Designing a nanobody against a winged helix-turn-helix protein

The target is a winged helix-turn-helix domain-containing protein from Enterobacteriaceae.

Target sequence: MDKKVILDCEKMTLSCDRESLRISESECNLLIAFHEGLFKKDDLIAWVWGRKGVVVSSASYYKLINQLRGSFEKVGLPPSAVLTRPKVGVMLSVSIES

Starting nanobody, numbered sequentially along its chain: QVQLVESGGGLVQPGRSLRLSCAASGYTVSSYFMAWYRQAPGKQRELVASILKSGLTRYADSVKGRFTISRDNGKNTVYLQMNSLKPEDTAVYYCNVHSPDYWGQGTQVTVSS

Predicted complex (target, then binder):
């Protein structure tokens, strides 16, 4: 693990090396969940969207995962830093520091 | 065998408080993502409050500022302090561990004049 990925939820920024990017509140909460060791879809949905009184669609969930991959690319990380494992969940292949 | 046992429900007047407890056995409450859900008759079960392994918390908008989730690792228990109760808080309240997915039996909270 050669790169340091820094999450600042007060500034809502994601940083790696010299690159820094503002990210959405949902992306920030998703990264907190990964840092806490959550990986199953239902757990990730419960944490990220648990404030809402409606069922979150799979489309919304996968849209957020893809948004995070895009944010990782913008700070110089490959999309493979977000690993989807069918029937298991979603994990990071990089460490997040906050 | 994981068991979750809720207690502390009851009948109270609007504006009063209750403290729910979820006593756990067969696992350590500080090691998991734990939550309180509630279900009113004819309604879907909804997330009320959650607590992460680190102690970070989140709340449903409908209870934010009134309810507090906490845990006591020495007693292996998770709590829900419910202040300023309203009739719309009337429901069966469930304690939950998502991974693995375990539920308690529920405790009834009724808020009525």
């Amino acid at each position: 693990m050669d790169k340091k990925v820094i999450l600042d939820c007060e500034k809502m920024t994601l940083s790696c090396d010299r690159e820094s990017l503002r990210i959405s509140e949902s992306e920030c909460n998703l990264l907190i969940a990964f840092h806490e060791g959550l990986f199953k879809k239902d757990d990730l949905i419960a944490w990220v969207w648990g404030r809402k009184g409606v069922v979150v669609s799979s489309a919304s969930y996968y849209k957020l995962i893809n948004q995070l991959r895009g944010s990782f690319e913008k700070v110089g990380l490959p999309p493979s830093a977000v690993l989807t494992r069918p029937k298991v969940g979603v994990m990071l292949s990089v460490s997040i520091e906050s | 065998q994981v068991q979750l046992v809720e207690s502390g429900g009851g009948l109270v007047q609007p504006g009063r408080s209750l403290r729910l407890s979820c006593a756990a056995s067969g696992y350590t409450v500080s090691s998991y993502f734990m939550a309180w859900y509630r279900q009113a008759p004819g309604k879907q079960r909804e997330l009320v409050a959650s607590i992460l392994k680190s102690g970070l918390t989140r709340y449903a908008d409908s209870v934010k500022g009134r309810f507090t989730i906490s845990r006591d690792n020495g007693k292996n228990t998770v709590y829900l302090q419910m202040n300023s109760l309203k009739p719309e808080d009337t429901a069966v309240y469930y304690c939950n561990v998502h991974s693995p997915d375990y539920w308690g039996q529920g405790t009834q909270v009724t808020v009525s004049s």

All structures and binding effects here are computed predictions, not laboratory measurements.

Does F33L/R58Q/Y59F improve predicted binding over the starting nanobody? No, the two are on a par, so the starting design stays. In the binder's CDR1, F33 rests against target L38, D43, A46 and W47, whereas the smaller leucine only grazes the last three. In CDR2, Q58 keeps a hydrogen bond to the backbone of target W47 and loses one to V48, but removes a positive charge beside target R51. Position 59 hardly reaches the target either way. Gains and losses may cancel.

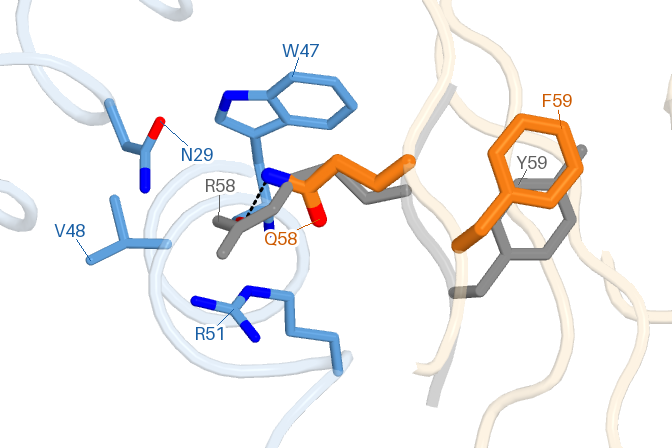
R58Q and Y59F beside target N29, W47, V48 and R51, with old side chains gray, new ones orange and target residues blue. Throughout, dashed lines are the polar contacts of just the one model drawn; the text goes by what most predictions agree on, which may be fewer bonds.

True or false: T57A/R58Q/Y59F strengthens predicted binding. True, and all three CDR2 substitutions carry forward. Q58 still lies against target W47, but trades arginine's bonds to the target backbone for a hydrogen bond to N29, while binder L52 gains contact with target L38. Positions 57 and 59 remain peripheral. Relieving repulsion with target R51 plausibly helps, though no substitution can be credited alone.

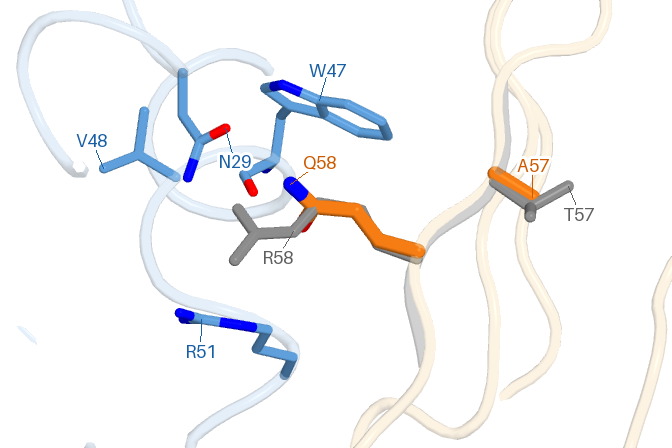
R58Q and T57A with target N29, W47, V48 and R51.

How should Q58F/F59Y/H98Y rank against the best design so far? Far below it in predicted binding, with no reliable pose. Phenylalanine cannot make Q58's hydrogen bond to target N29, and in CDR3 a larger tyrosine may not fit where H98 bonds to target D43. F59Y simply restores the starting residue.

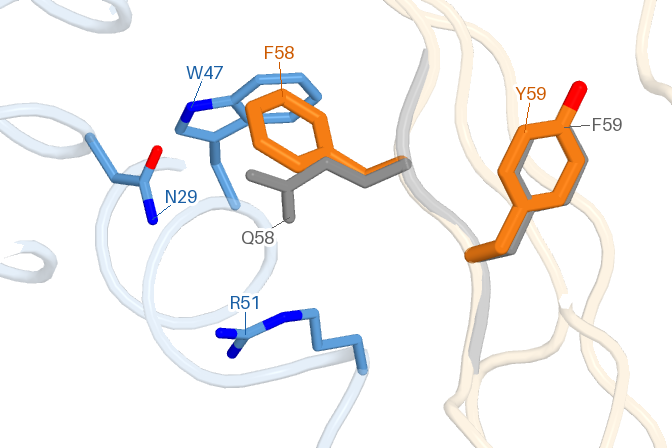
Q58F and F59Y laid onto the earlier pose, with target N29, W47 and R51.

Would T28D/Y32K/F33L bind better or worse than the best design so far? Better, by prediction, and these CDR1 substitutions are kept. L33 holds on to target L38 and W47 while giving up phenylalanine's packing against D43 and A46. Elsewhere, binder L47 and Q58 settle against target R51 and binder K53 against target E36, though binder D61 loses a backbone hydrogen bond to R51. Positions 28 and 32 make no lasting target contact before or after, so the contacts leave the source of the gain unclear.

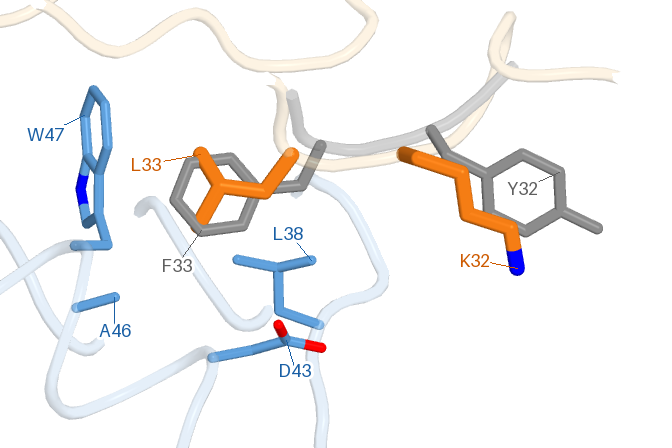
F33L and Y32K with target L38, D43, A46 and W47.

Is S50R/L52M/F59L expected to improve on the best design so far? No, predicted binding falls sharply and no convincing complex forms. Among these CDR2 residues, L52 nestles against target E36, L38 and W47, while S50 skims W47 and F59 skims R51. A long, charged arginine may crowd the tryptophan, and methionine may fit less neatly than leucine.

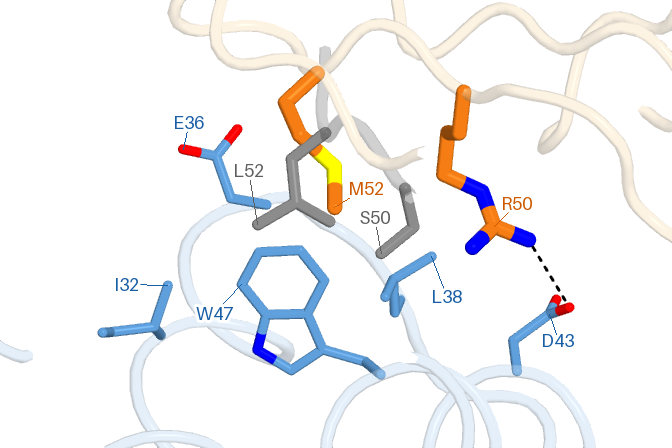
L52M and S50R with target I32, E36, L38, D43 and W47.

True or false: H98A strengthens binding in the model. True, and it joins the best design so far. The CDR3 histidine hydrogen-bonds to the backbone of target D42 and touches D42, D43 and A46, whereas alanine touches only D43. Binder S99 also loses a hydrogen bond to D43, but binder L33 gains contact with target A46. A small side chain may let the binder sit more comfortably against this helix, outweighing the lost bonds.

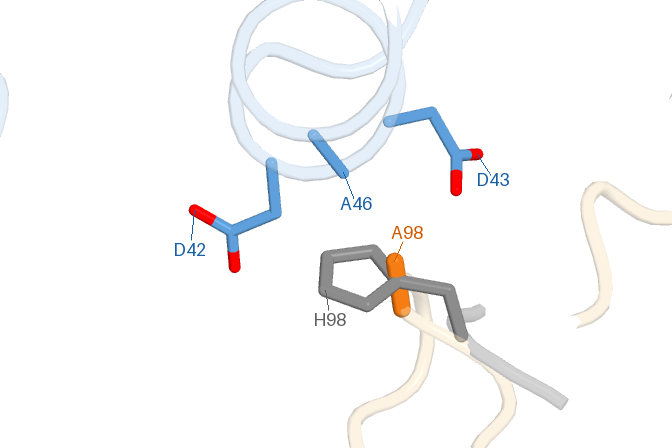
H98A with target D42, D43 and A46.

Where does K53N/L56Y/A98Y rank against the best design so far? Far lower in computed binding, without a trustworthy pose. In CDR2, K53 hydrogen-bonds to target E36 and L56 covers target I32 and W47, while in CDR3 A98 meets target D43. The tyrosines may be too bulky for these sites, but their effects cannot be separated from that of K53N.

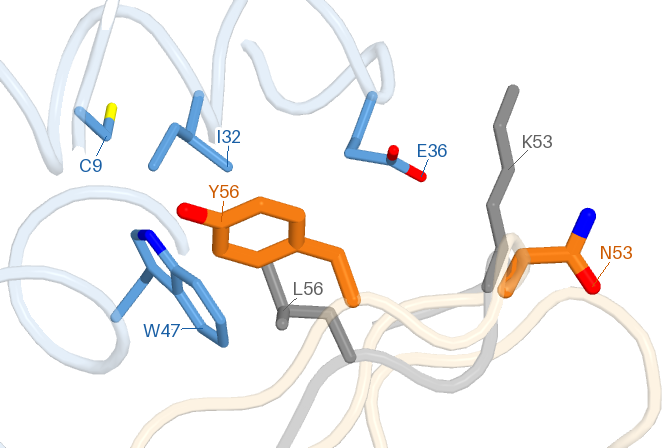
L56Y and K53N with target C9, I32, E36 and W47.

Would S54T/L56F/S99Y be expected to bind better or worse? Much worse, and the binder cannot be placed with confidence. Binder S54 hydrogen-bonds to target E36 through both backbone and side chain, L56 sits on target I32 and W47, and S99 touches target K40 while its backbone bonds to D43. Each substitution adds bulk at an existing contact, so crowding is a reasonable guess.

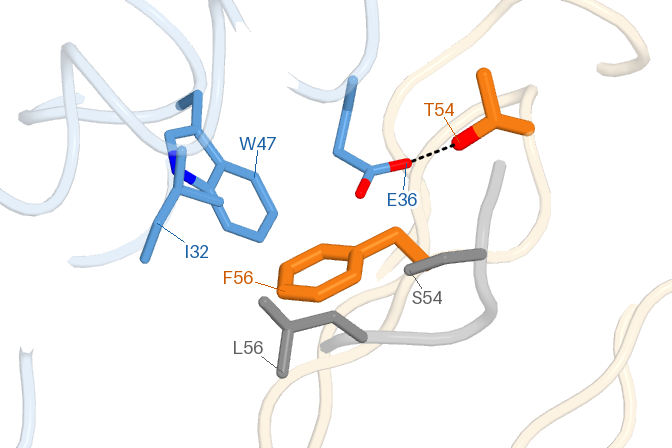
L56F and S54T with target I32, E36 and W47.

Does L56G improve on the best design so far? No, predicted binding drops steeply, leaving no dependable pose. Glycine removes the binder side chain that covers target I32 and W47 and makes the backbone more flexible. Lost hydrophobic packing, a looser CDR2 or both could be responsible.

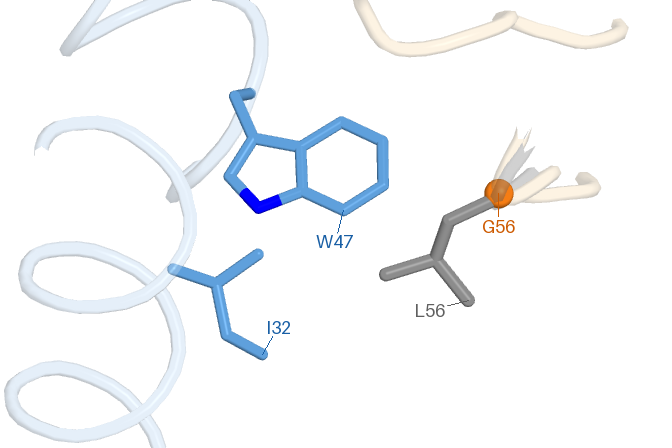
L56G laid onto the earlier pose, with target I32 and W47.

True or false: F59L strengthens predicted binding. False, it gets weaker. Both side chains only brush target R51, yet binder K53 loses a backbone hydrogen bond to target E36. The aromatic ring may support the shape of CDR2, an indirect role that its own target contact would not reveal.

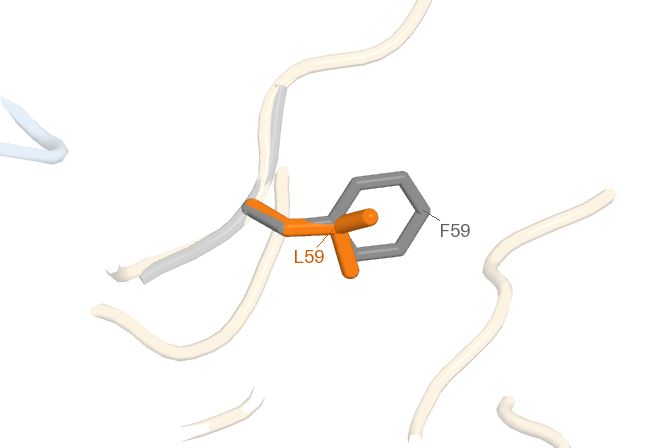
F59L, with no target residue close enough to be drawn.

How does K53S/Q58L/A98H compare with the best design so far? Its predicted binding ranks far below, with no credible docking. Serine shortens the binder side chain lying against target E36, leucine removes a polar amide beside target W47 and R51, and histidine reverses the earlier gain at position 98. Any of these could contribute.

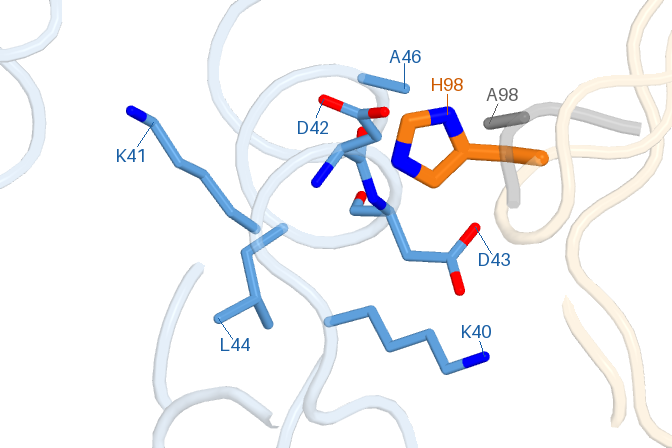
A98H laid onto the earlier pose, with target K40, K41, D42, D43, L44 and A46.

Would S50G/L52K/A98L bind better or worse than the best design so far? Far worse, the prediction says, and the pose is unresolved. L52K puts a charge where leucine meets target E36 and W47, and any attraction to E36 is evidently not enough to rescue this combination. A98L adds bulk against target D43, while S50G may loosen the start of CDR2.

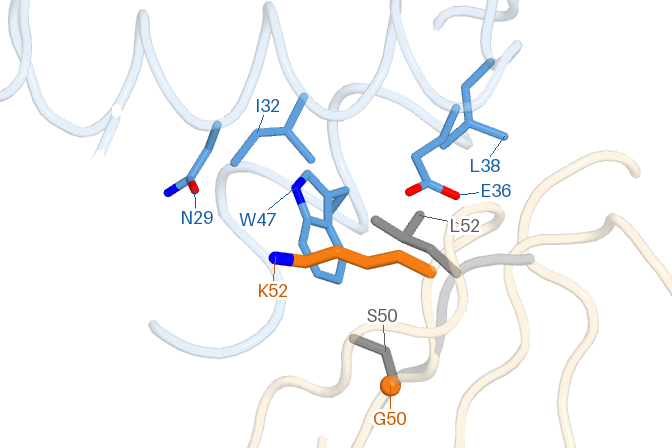
L52K and S50G laid onto the earlier pose, with target N29, I32, E36, L38 and W47.

Does S50Y/A57S/S99Q improve modelled binding? No, it declines greatly, and no clear binding mode emerges. Binder S50 and A57 sit at the fringe of target W47, and S99 lies against target K40 and D43. Tyrosine and glutamine may need more room than the serines they replace, though this design cannot show which change matters.

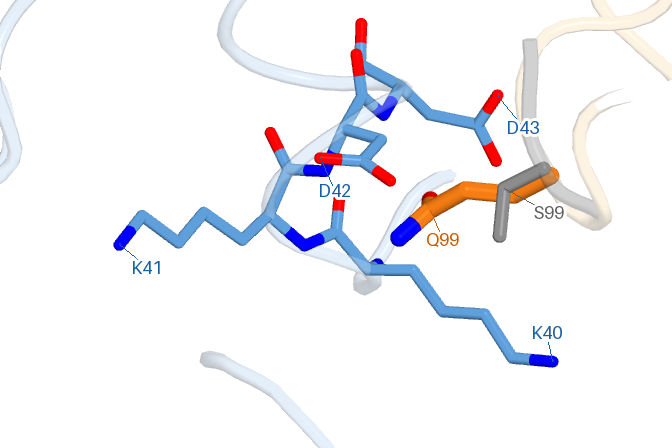
S99Q laid onto the earlier pose, with target K40, K41, D42 and D43.

True or false: S99L strengthens predicted binding. False, it becomes far weaker, with no reliable complex. The CDR3 serine fits beside target K40 while its backbone hydrogen-bonds to D43. A branched hydrophobic side chain probably suits this charged stretch poorly, and its size may displace that backbone.

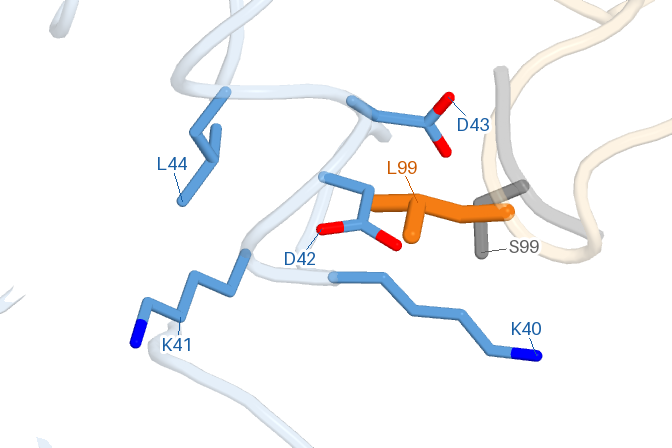
S99L laid onto the earlier pose, with target K40, K41, D42, D43 and L44.

How should S99R rank against the best design so far? Far below in predicted binding, again without a settled pose. Arginine could in principle pair with target D42 or D43, but it also brings a positive charge to serine's place beside target K40. Since leucine fails here too, excess size is the simplest shared explanation.

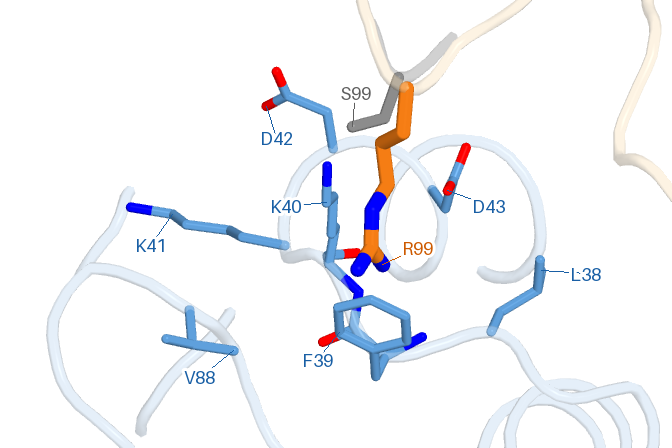
S99R laid onto the earlier pose, with target residues including K40, K41, D42 and D43.

Would Q58L be predicted to bind better or worse? Much worse, with the binder's placement left uncertain. Binder Q58 lies against target W47 and R51, and leucine offers similar bulk without the amide. The site may need polarity or glutamine's shape, although Q58 shows no hydrogen bond to the target in the best design so far, so the contacts do not fully explain the drop.

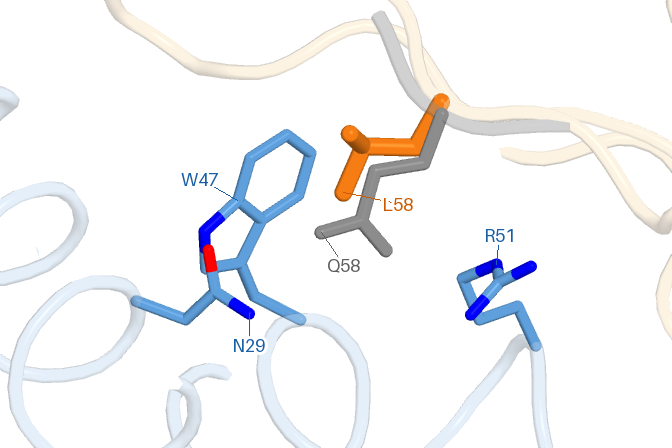
Q58L laid onto the earlier pose, with target N29, W47 and R51.

Does L33V/A98P/S99R improve on the best design so far? No, computed binding is far poorer, and no firm pose is found. S99R is already damaging alone. In addition, valine may fall short of target L38, A46 and W47, which binder L33 reaches, and proline may constrain CDR3 beside target D43.

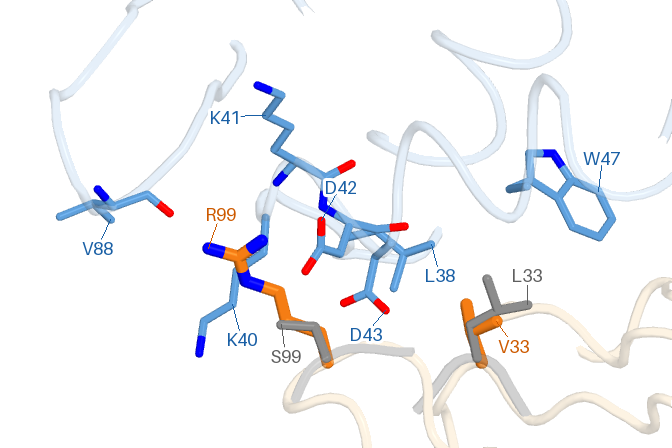
L33V and S99R laid onto the earlier pose, with target residues including L38, K40, D43 and W47.

The best design overall carries T28D/Y32K/F33L/T57A/R58Q/Y59F/H98A. It is predicted to bind far better than the starting nanobody, with moderate confidence in the modelled interface.

Final sequence: QVQLVESGGGLVQPGRSLRLSCAASGYDVSSKLMAWYRQAPGKQRELVASILKSGLAQFADSVKGRFTISRDNGKNTVYLQMNSLKPEDTAVYYCNVASPDYWGQGTQVTVSS

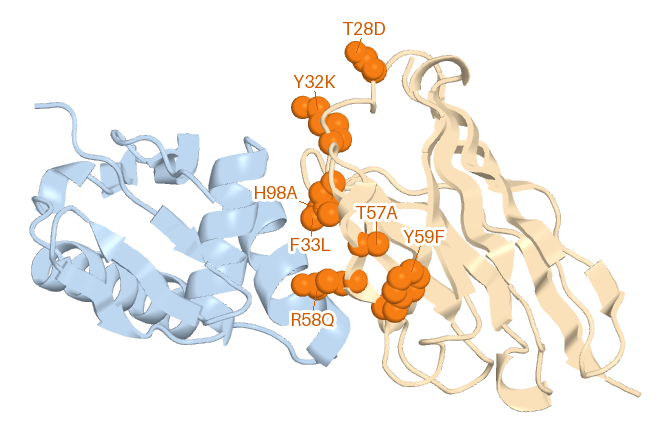
The final complex, with the target pale blue, the binder pale orange and side chains that differ from the start as orange spheres.

The predictions favor a binder that surrounds target W47 with medium-sized hydrophobic side chains. Binder L33, L52 and L56 all touch it, with L33 extending to target L38 and A46, and L56 to target I32. Polar contacts flank this patch: binder K53 and S54 hydrogen-bond to target E36, and binder D61 forms a salt bridge with target R51. Glutamine is favored over leucine at binder position 58, and an aromatic ring over leucine at 59. In CDR3, the preference is for small residues, alanine at 98 and serine at 99, against target K40 and D43.

The clearest things to avoid, according to the predictions, are large side chains at binder positions 98 and 99, glycine at 56 and leucine at 58 or 59. Bulky residues at 50, aromatics at 56 and replacements at 52 to 54 also appear only in much poorer designs, but always alongside other substitutions, so those warnings are less certain.